We start with an 81-residue helical minibinder that rests mainly its third and fourth helices against the target, a CopY family transcriptional repressor from Eubacteriales. Nothing here is measured in a lab: the structures and the effect of every change are computed predictions.

The target: MQISKLPYSELQVMQFIWSQNKKTPSKDVILEMEEKNSWKQTTTLTLISRLIKRDFLSVEKIGRYSYYEPKIAEKDYIQFETNNFMDTFYQGSLKNMLSLLNDNHKMKKDELEDIQEWLENLKEDK

The starting binder: MTRAEEIEALSKSVQDVIENGKGRKALDAWLLSVLNGDNKELKDQARPFLLLARQAKTKKEKRAVALLAKGHFAIAAKKAQ

Here is the predicted structure of the unmutated complex.
């Protein structure tokens, strides 16, 4: 499955849908984006259409109602964004990042270990 | 304010979050303030920490995200000088 970096507007839609843990009615997405971002319905529907084209969402129509479900899990997207971050700033090396943090910031060893453990758990394929 | 000064101010702001012990809520508010600002590069750099903060469930995890953010922006500030 190929994951691409989302524009922040599309990410906000996905974050809502991921939080629902169920198929999400179109009405709920529209209401949330209007409340949170003051977006008109047409803006939200355009973003949903882009997410479907990117294979982030599937749509199921039951009568005249549309329901959305993620095709990409939130955990997998976060791992993708974290890997991109590591590639961009730390040459893809967790060890390099931890070394730089230790050298430049004088973090305690247990603090560095907590960061390493947590990031490694996010990267595990399970 | 210069790019380096802006980045250093962000690093110091995260340090205050860590030292004051407010954990995820204060970190989230700080990250959202960066994301709502006008600096695209800072927004792009802050974005992974917002995602990570949303995954942090325990105080230990919230502290780890804050420490990582502080360290990253401290390093970024040095490179910008």
């Amino acid at each position: 499955m190929q994951i691409s970096k989302l524009p922040y507007s599309e990410l906000q839609v996905m974050q809502f849908i991921w939080s629902q843990n169920k198929k999400t009615p179109s009405k709920d997405v529209i209401l949330e984006m209007e409340e949170k971002n003051s977006w008109k319905q047409t803006t939200t529907l355009t973003l949903i259409s882009r997410l479907i084209k990117r294979d982030f969402l599937s749509v199921e129509k039951i009568g005249r109602y549309s329901y959305y479900e993620p095709k990409i899990a939130e955990k997998d997207y976060i791992q993708f964004e974290t890997n991109n971050f590591m590639d961009t700033f730390y040459q893809g090396s967790l060890k390099n990042m931890l070394s730089l943090l230790n050298d430049n910031h004088k973090m305690k060893k247990d603090e560095l270990e907590d960061i390493q453990e947590w990031l490694e758990n996010l990267k595990e394929d399970k | 304010m210069t790019r380096a000064e802006e980045i250093e101010a962000l690093s110091k702001s995260v340090q205050d979050v860590i030292e004051n012990g407010k954990g995820r809520k204060a970190l989230d508010a700080w990250l959202l303030s960066v994301l709502n600002g006008d600096n695209k590069e800072l927004k792009d750099q802050a974005r992974p920490f917002l995602l990570l903060a949303r995954q942090a469930k325990t105080k230990k995890e919230k502290r780890a995200v804050a420490l990582l953010a502080k360290g990253h922006f401290a390093i970024a500030a040095k490179k910008a000088q």

The binder's third helix runs past target Gln15, Glu81 and Phe85, while its fourth meets a largely hydrophobic surface including Tyr90, Ile115 and Trp118. Throughout, substituted residues belong to the binder, and the residues they touch belong to the target.

The first design combines Glu61→Leu and Leu68→Tyr. Glu61 lies against target Trp118, and Leu68 among Met97, Ile115 and Leu119. The predicted loss is large, and the binder cannot be placed reliably. Tyrosine may be too bulky for that site, though either substitution could be responsible.

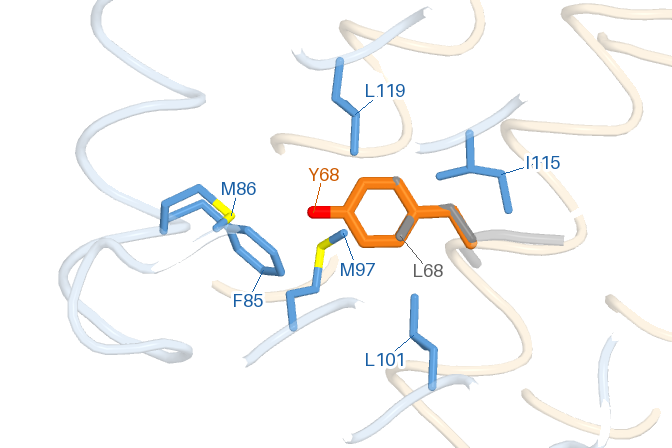
Leu68→Tyr near target Met97, Ile115 and Leu119, with the old side chain gray, the new one orange and target residues blue. Throughout, dashed lines are the polar contacts of just the one model drawn; a bond that most other predictions lack is treated as absent in the text.

Next come Arg47→Asn and Gln55→Trp. Arg47 forms a salt bridge with target Glu81 and hydrogen bonds with Tyr77 and the Leu6 backbone; Gln55 touches Ile78 and Trp118. The prediction hardly moves, so neither is kept. Asn47 only grazes the target, while Trp55 meets Glu74, Lys75 and Ile78, perhaps compensating.

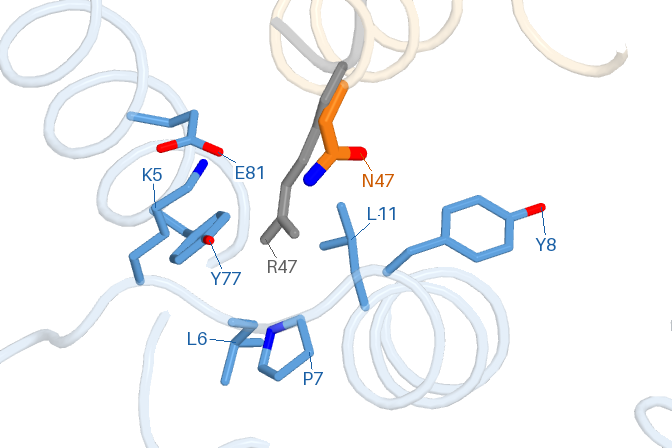
Arg47→Asn near target Leu6, Tyr77 and Glu81.

Now take Leu32→Val, Ala56→Val and Ile75→Val. Leu32 brushes target Tyr8, Ala56 touches Trp118, and Ile75 meets Leu100, Leu101 and Asn104. This design comes out level and is set aside. Val32 has no lasting contact, Val56 keeps Trp118 and Val75 loses Leu100, suggesting some tolerance for modest changes in size.

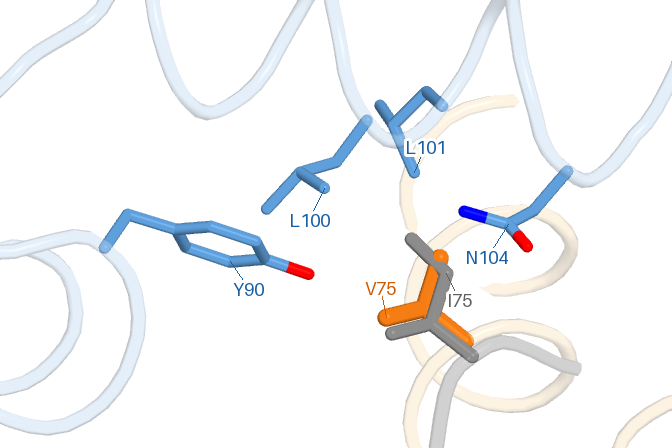
Ile75→Val beside target Leu100, Leu101 and Asn104.

Another design joins Phe49→Ile, Lys60→Arg and Leu68→Tyr. Phe49 rests on target Phe85, Lys60 pairs with Asp114 and Glu117, and Leu68 occupies its hydrophobic site. The calculation strongly disfavors it, leaving the binder's position uncertain. Tyr68 is common to two large losses, which casts suspicion on it.

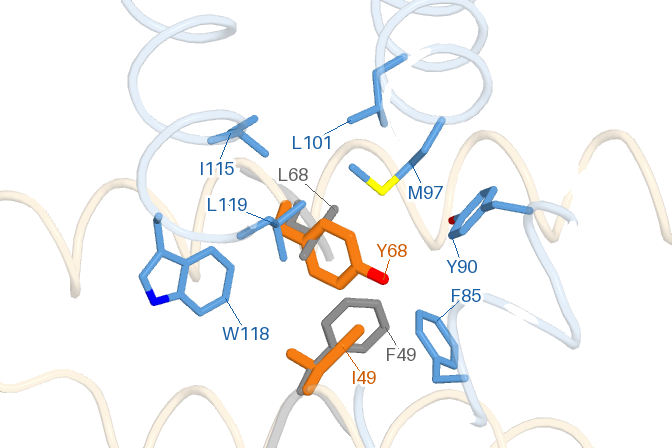
Leu68→Tyr and Phe49→Ile with target Phe85, Met97 and Ile115.

Consider Gln55→Arg with His72→Arg. Gln55 sits by target Ile78 and Trp118; His72 nestles among Phe85, Phe89 and Tyr90, hydrogen bonding to the tyrosine. The modelled interface deteriorates sharply, with no dependable arrangement to inspect. A long, charged side chain may suit either nonpolar setting poorly.

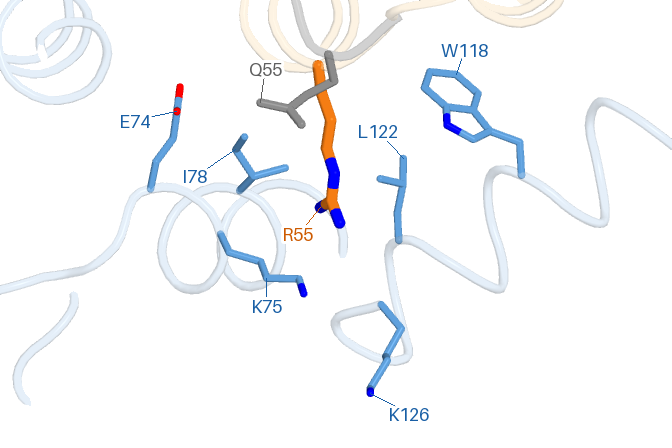
Gln55→Arg near target Ile78, Trp118 and Leu122.

Then we have Leu51→Ile, Lys60→Tyr and His72→Ile. Leu51 touches target Leu11 and Glu81, Lys60 the two acidic residues, and His72 the aromatic cluster. The design falls far behind in the prediction, and its contacts are uncertain. Giving up the salt bridges and the histidine's hydrogen bond is a plausible cause.

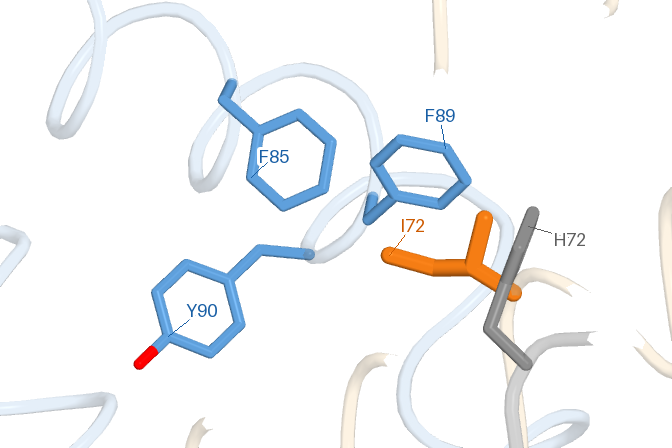
His72→Ile among target Phe85, Phe89 and Tyr90.

Leu32→Ser and Phe49→Tyr alter a light contact with target Tyr8 and a ring contact with Phe85. The predicted effect is negative, and no trustworthy placement emerges. Both substitutions introduce a hydroxyl, which may be costly to bury without a partner.

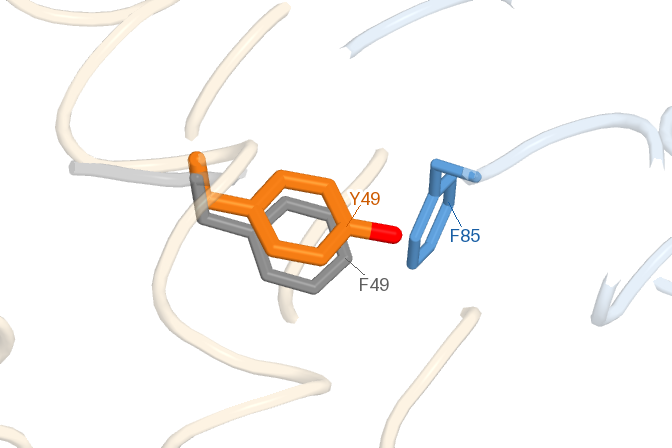
Phe49→Tyr beside target Phe85.

On the fourth helix, Val65→Met, Leu68→Val and His72→Phe change residues facing target Trp118, the Met97 site and the aromatic cluster, respectively. A large predicted loss follows, with the complex poorly defined. Phenylalanine keeps a ring but cannot make histidine's hydrogen bond, which may matter, although its effect is not isolated.

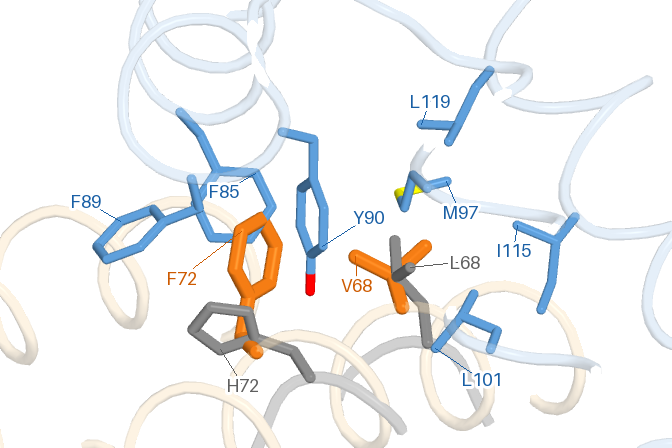
His72→Phe and Leu68→Val, laid onto the earlier design's pose, near target Phe85, Tyr90, Met97 and Ile115.

What about Glu61→Ile and His72→Trp, at the contacts with target Trp118 and the aromatic cluster? The pair is heavily disfavored by the calculation, which finds no reliable fit. Four different replacements of His72 now accompany large losses, suggesting that both its size and its polarity suit this site.

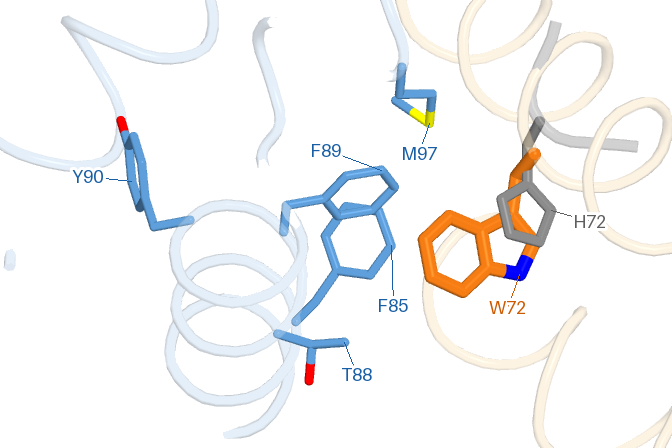
His72→Trp with target Phe85, Phe89 and Tyr90.

The next design carries Leu51→Ile, Ala56→Met and Ile75→Val, where the old residues touch target Leu11 and Glu81, Trp118, and the Leu100 region. It comes out behind in the prediction. Ile51 and Met56 keep their partners, but Val75 retains only Asn104; binder Leu68 loses Ile115, and binder Lys70 loses His105. Since Val75 is tolerated in an earlier design, the larger methionine may be nudging the fourth helix away.

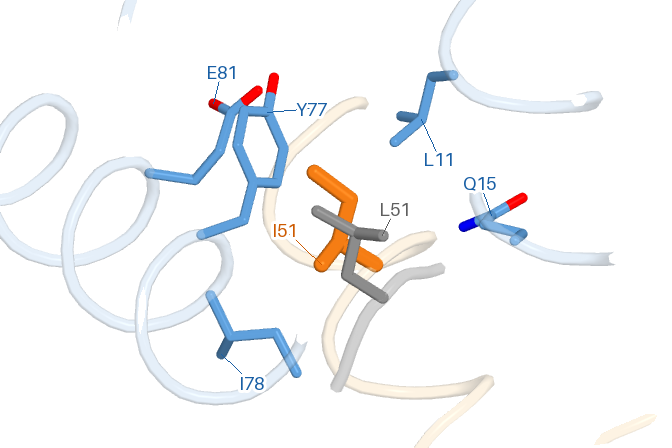
Leu51→Ile near target Leu11, Ile78 and Glu81.

Gly37→Lys changes a loop residue with no lasting target contact, while Gln55→Leu changes the neighbor of target Ile78 and Trp118. The modelled interface improves, making this the best design so far. Lys37 stays unengaged, and Leu55 lies against Ile78 and Leu122. Binder Arg54 gains a salt bridge to Glu74, and binder Leu67 reaches Met107. Leucine probably matches its hydrophobic neighbors better than glutamine, though Lys37 could contribute indirectly.

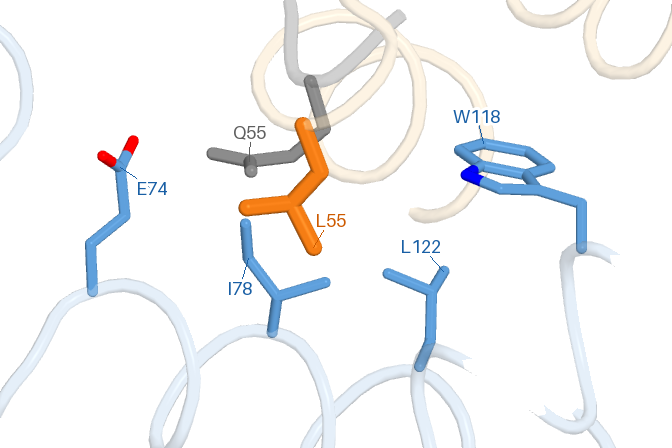
Gln55→Leu with target Ile78, Trp118 and Leu122.

On that background come Arg54→Ser and Leu68→Ser. Arg54 engages target Gln15 and Glu74, and Leu68 still meets Met97, Ile115 and Leu119. The predicted effect is neutral, and the pair is not carried forward. Ser54 hydrogen bonds to Glu74, while Ser68 scarcely reaches the target. Position 68 can apparently shrink, so any trouble with tyrosine more likely reflects crowding.

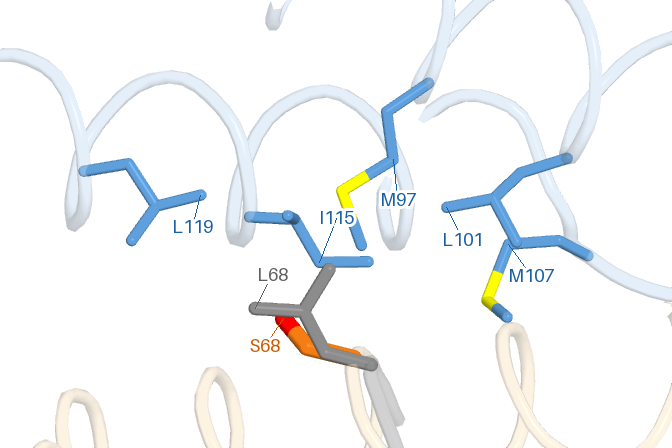
Leu68→Ser near target Met97, Ile115 and Leu119.

With Phe49→Arg and Leu67→Phe, we change the residue on target Phe85 and the one against Met107, Glu111 and Ile115. The predicted effect is strongly negative, and the binder has no assured position. Charge beside Phe85, or a rigid ring in the leucine's space, could explain it.

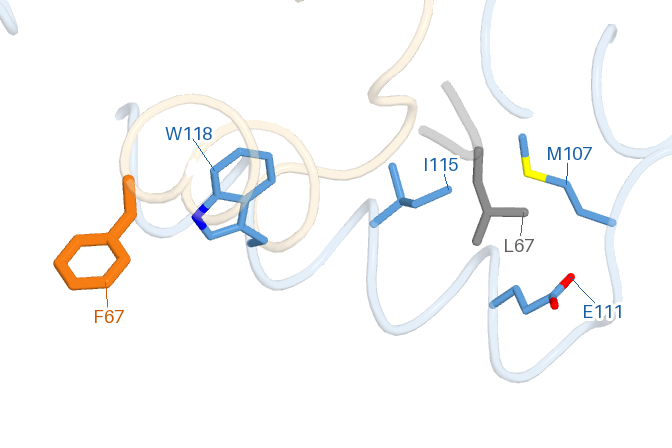
Leu67→Phe, laid onto the earlier design's pose, near target Met107, Glu111 and Ile115.

Now consider Pro48→Glu, Ala64→Tyr and Gly71→Trp. Pro48 touches target Phe85, Ala64 meets Ile115 and Trp118, and Gly71 skims Leu101 and Met107. The predicted gain is large, and this becomes the best design so far. Glu48 keeps Phe85 and hydrogen bonds to Thr82, despite the nearby negative charge of target Glu81. Tyr64 hydrogen bonds to Asp114, and Trp71 covers Leu101, His105, Met107 and Ile115. Binder Asp28 also engages target Tyr8 and Lys36. Any of these additions might supply the gain.

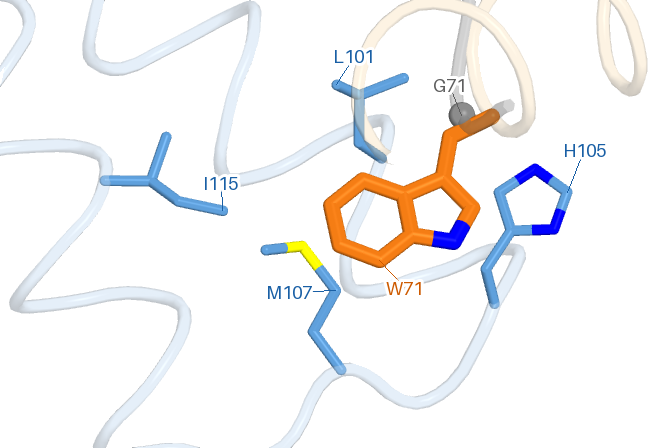
Gly71→Trp among target Leu101, His105, Met107 and Ile115.

From there, Glu41→Asp changes a residue with no lasting contact, while Tyr64→Ala and Trp71→Gly remove the rings around target Ile115. This comes out ahead in the prediction and is the best design so far. Asp41 remains unengaged, Ala64 and Gly71 make only glancing contact, and binder Leu67 picks up Glu111. The rings thus appear dispensable, pointing to Glu48 as the likely source of the preceding gain. The contacts do not clearly explain this further improvement.

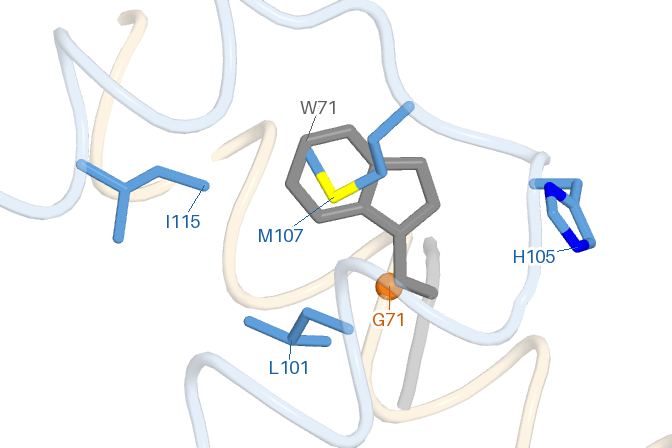
Trp71→Gly beside target Leu101, His105, Met107 and Ile115.

Glu48→His and Leu50→Tyr replace the partner of target Thr82 and Phe85 and a residue that grazes Tyr8. The modelled interface deteriorates. His48 touches both partners but lacks the hydrogen bond, Tyr50 bonds to Gln15, and binder Asp28 and Leu32 let go of Tyr8. The new bond seemingly fails to repay those losses.

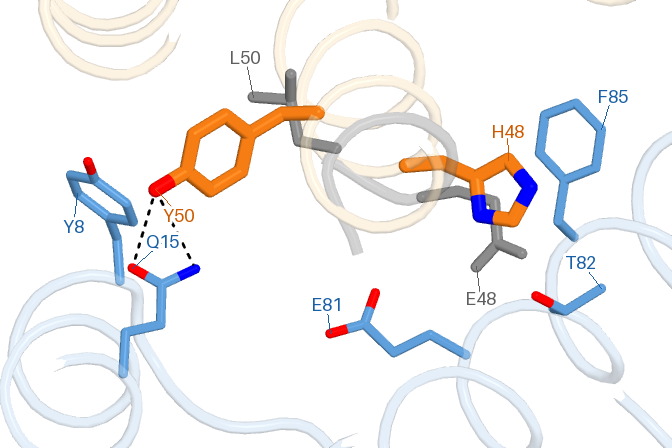
Glu48→His and Leu50→Tyr with target Tyr8, Gln15, Thr82 and Phe85.

Another design combines Glu48→Pro, Glu61→Gly and Lys79→Ala. Glu48 bonds to target Thr82, Glu61 rests on Trp118, and Lys79 has no regular partner. The result is a large predicted loss. Pro48 keeps only Phe85, Gly61 hardly reaches Trp118, and binder Asp28 again loses Tyr8. This supports a role for Glu48, although glycine may also weaken the fourth helix.

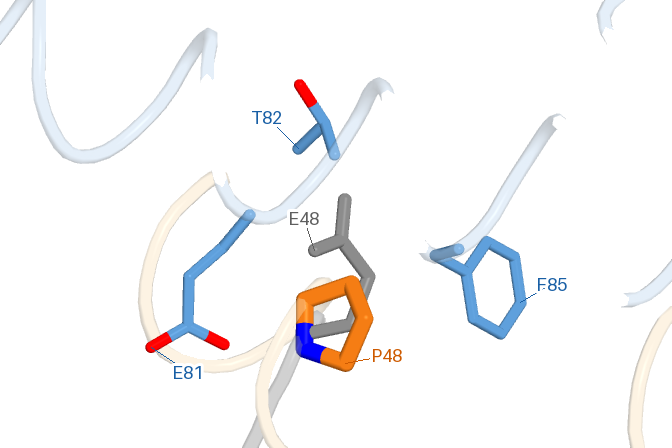
Glu48→Pro near target Glu81, Thr82 and Phe85.

Arg54→Thr and Ala74→Tyr change the partner of target Gln15 and Glu74 and a residue just brushing Lys106. The calculation disfavors this design. Tyr74 meets Asn104, but Thr54 lacks the arginine's hydrogen bond and salt bridge. The tolerated Ser54 keeps a bond to Glu74, so losing that link may matter, or the tyrosine may be responsible.

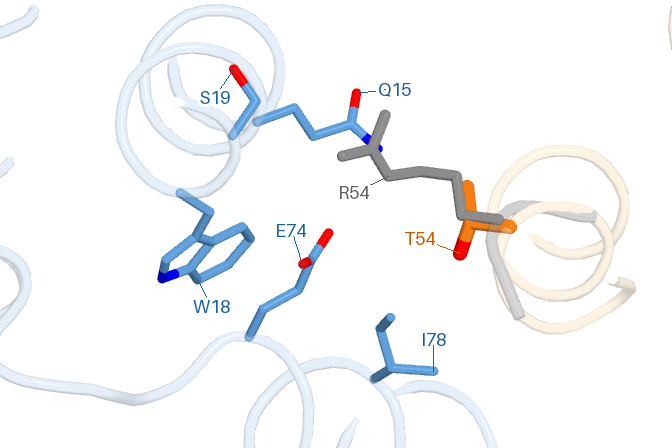
Arg54→Thr near target Gln15, Glu74 and Ile78.

The best design overall carries Gly37→Lys, Glu41→Asp, Pro48→Glu and Gln55→Leu. It comes out far ahead of the start, with a confidently predicted interface.

Its sequence: MTRAEEIEALSKSVQDVIENGKGRKALDAWLLSVLNKDNKDLKDQAREFLLLARLAKTKKEKRAVALLAKGHFAIAAKKAQ

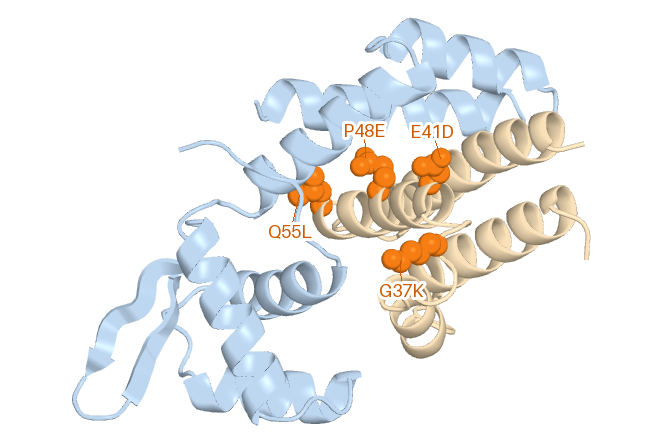
The whole final complex, with the target pale blue, the binder pale orange and side chains that differ from the start as orange spheres.

So what does this target want? On the binder's third helix, the predictions favor glutamate at 48, bonding to target Thr82, and leucine at 55, against Ile78 and Leu122. They also favor keeping phenylalanine at 49 on target Phe85, and a polar side chain at 54 that reaches Glu74. On the second helix, binder Asp28 extends the interface to target Tyr8 and Lys36.

On the fourth helix, the predictions favor retaining histidine at 72 in the target's aromatic cluster, leucine at 67 by Ile115, and Glu61 and Val65 against Trp118. Position 68 accepts leucine or the smaller serine. Designs with tyrosine there, or with binder Phe49, Glu61 or His72 replaced, are consistently disfavored, though no substitution is tested alone. Large rings at 64 and 71 add contacts, but the calculation prefers a design that does without them.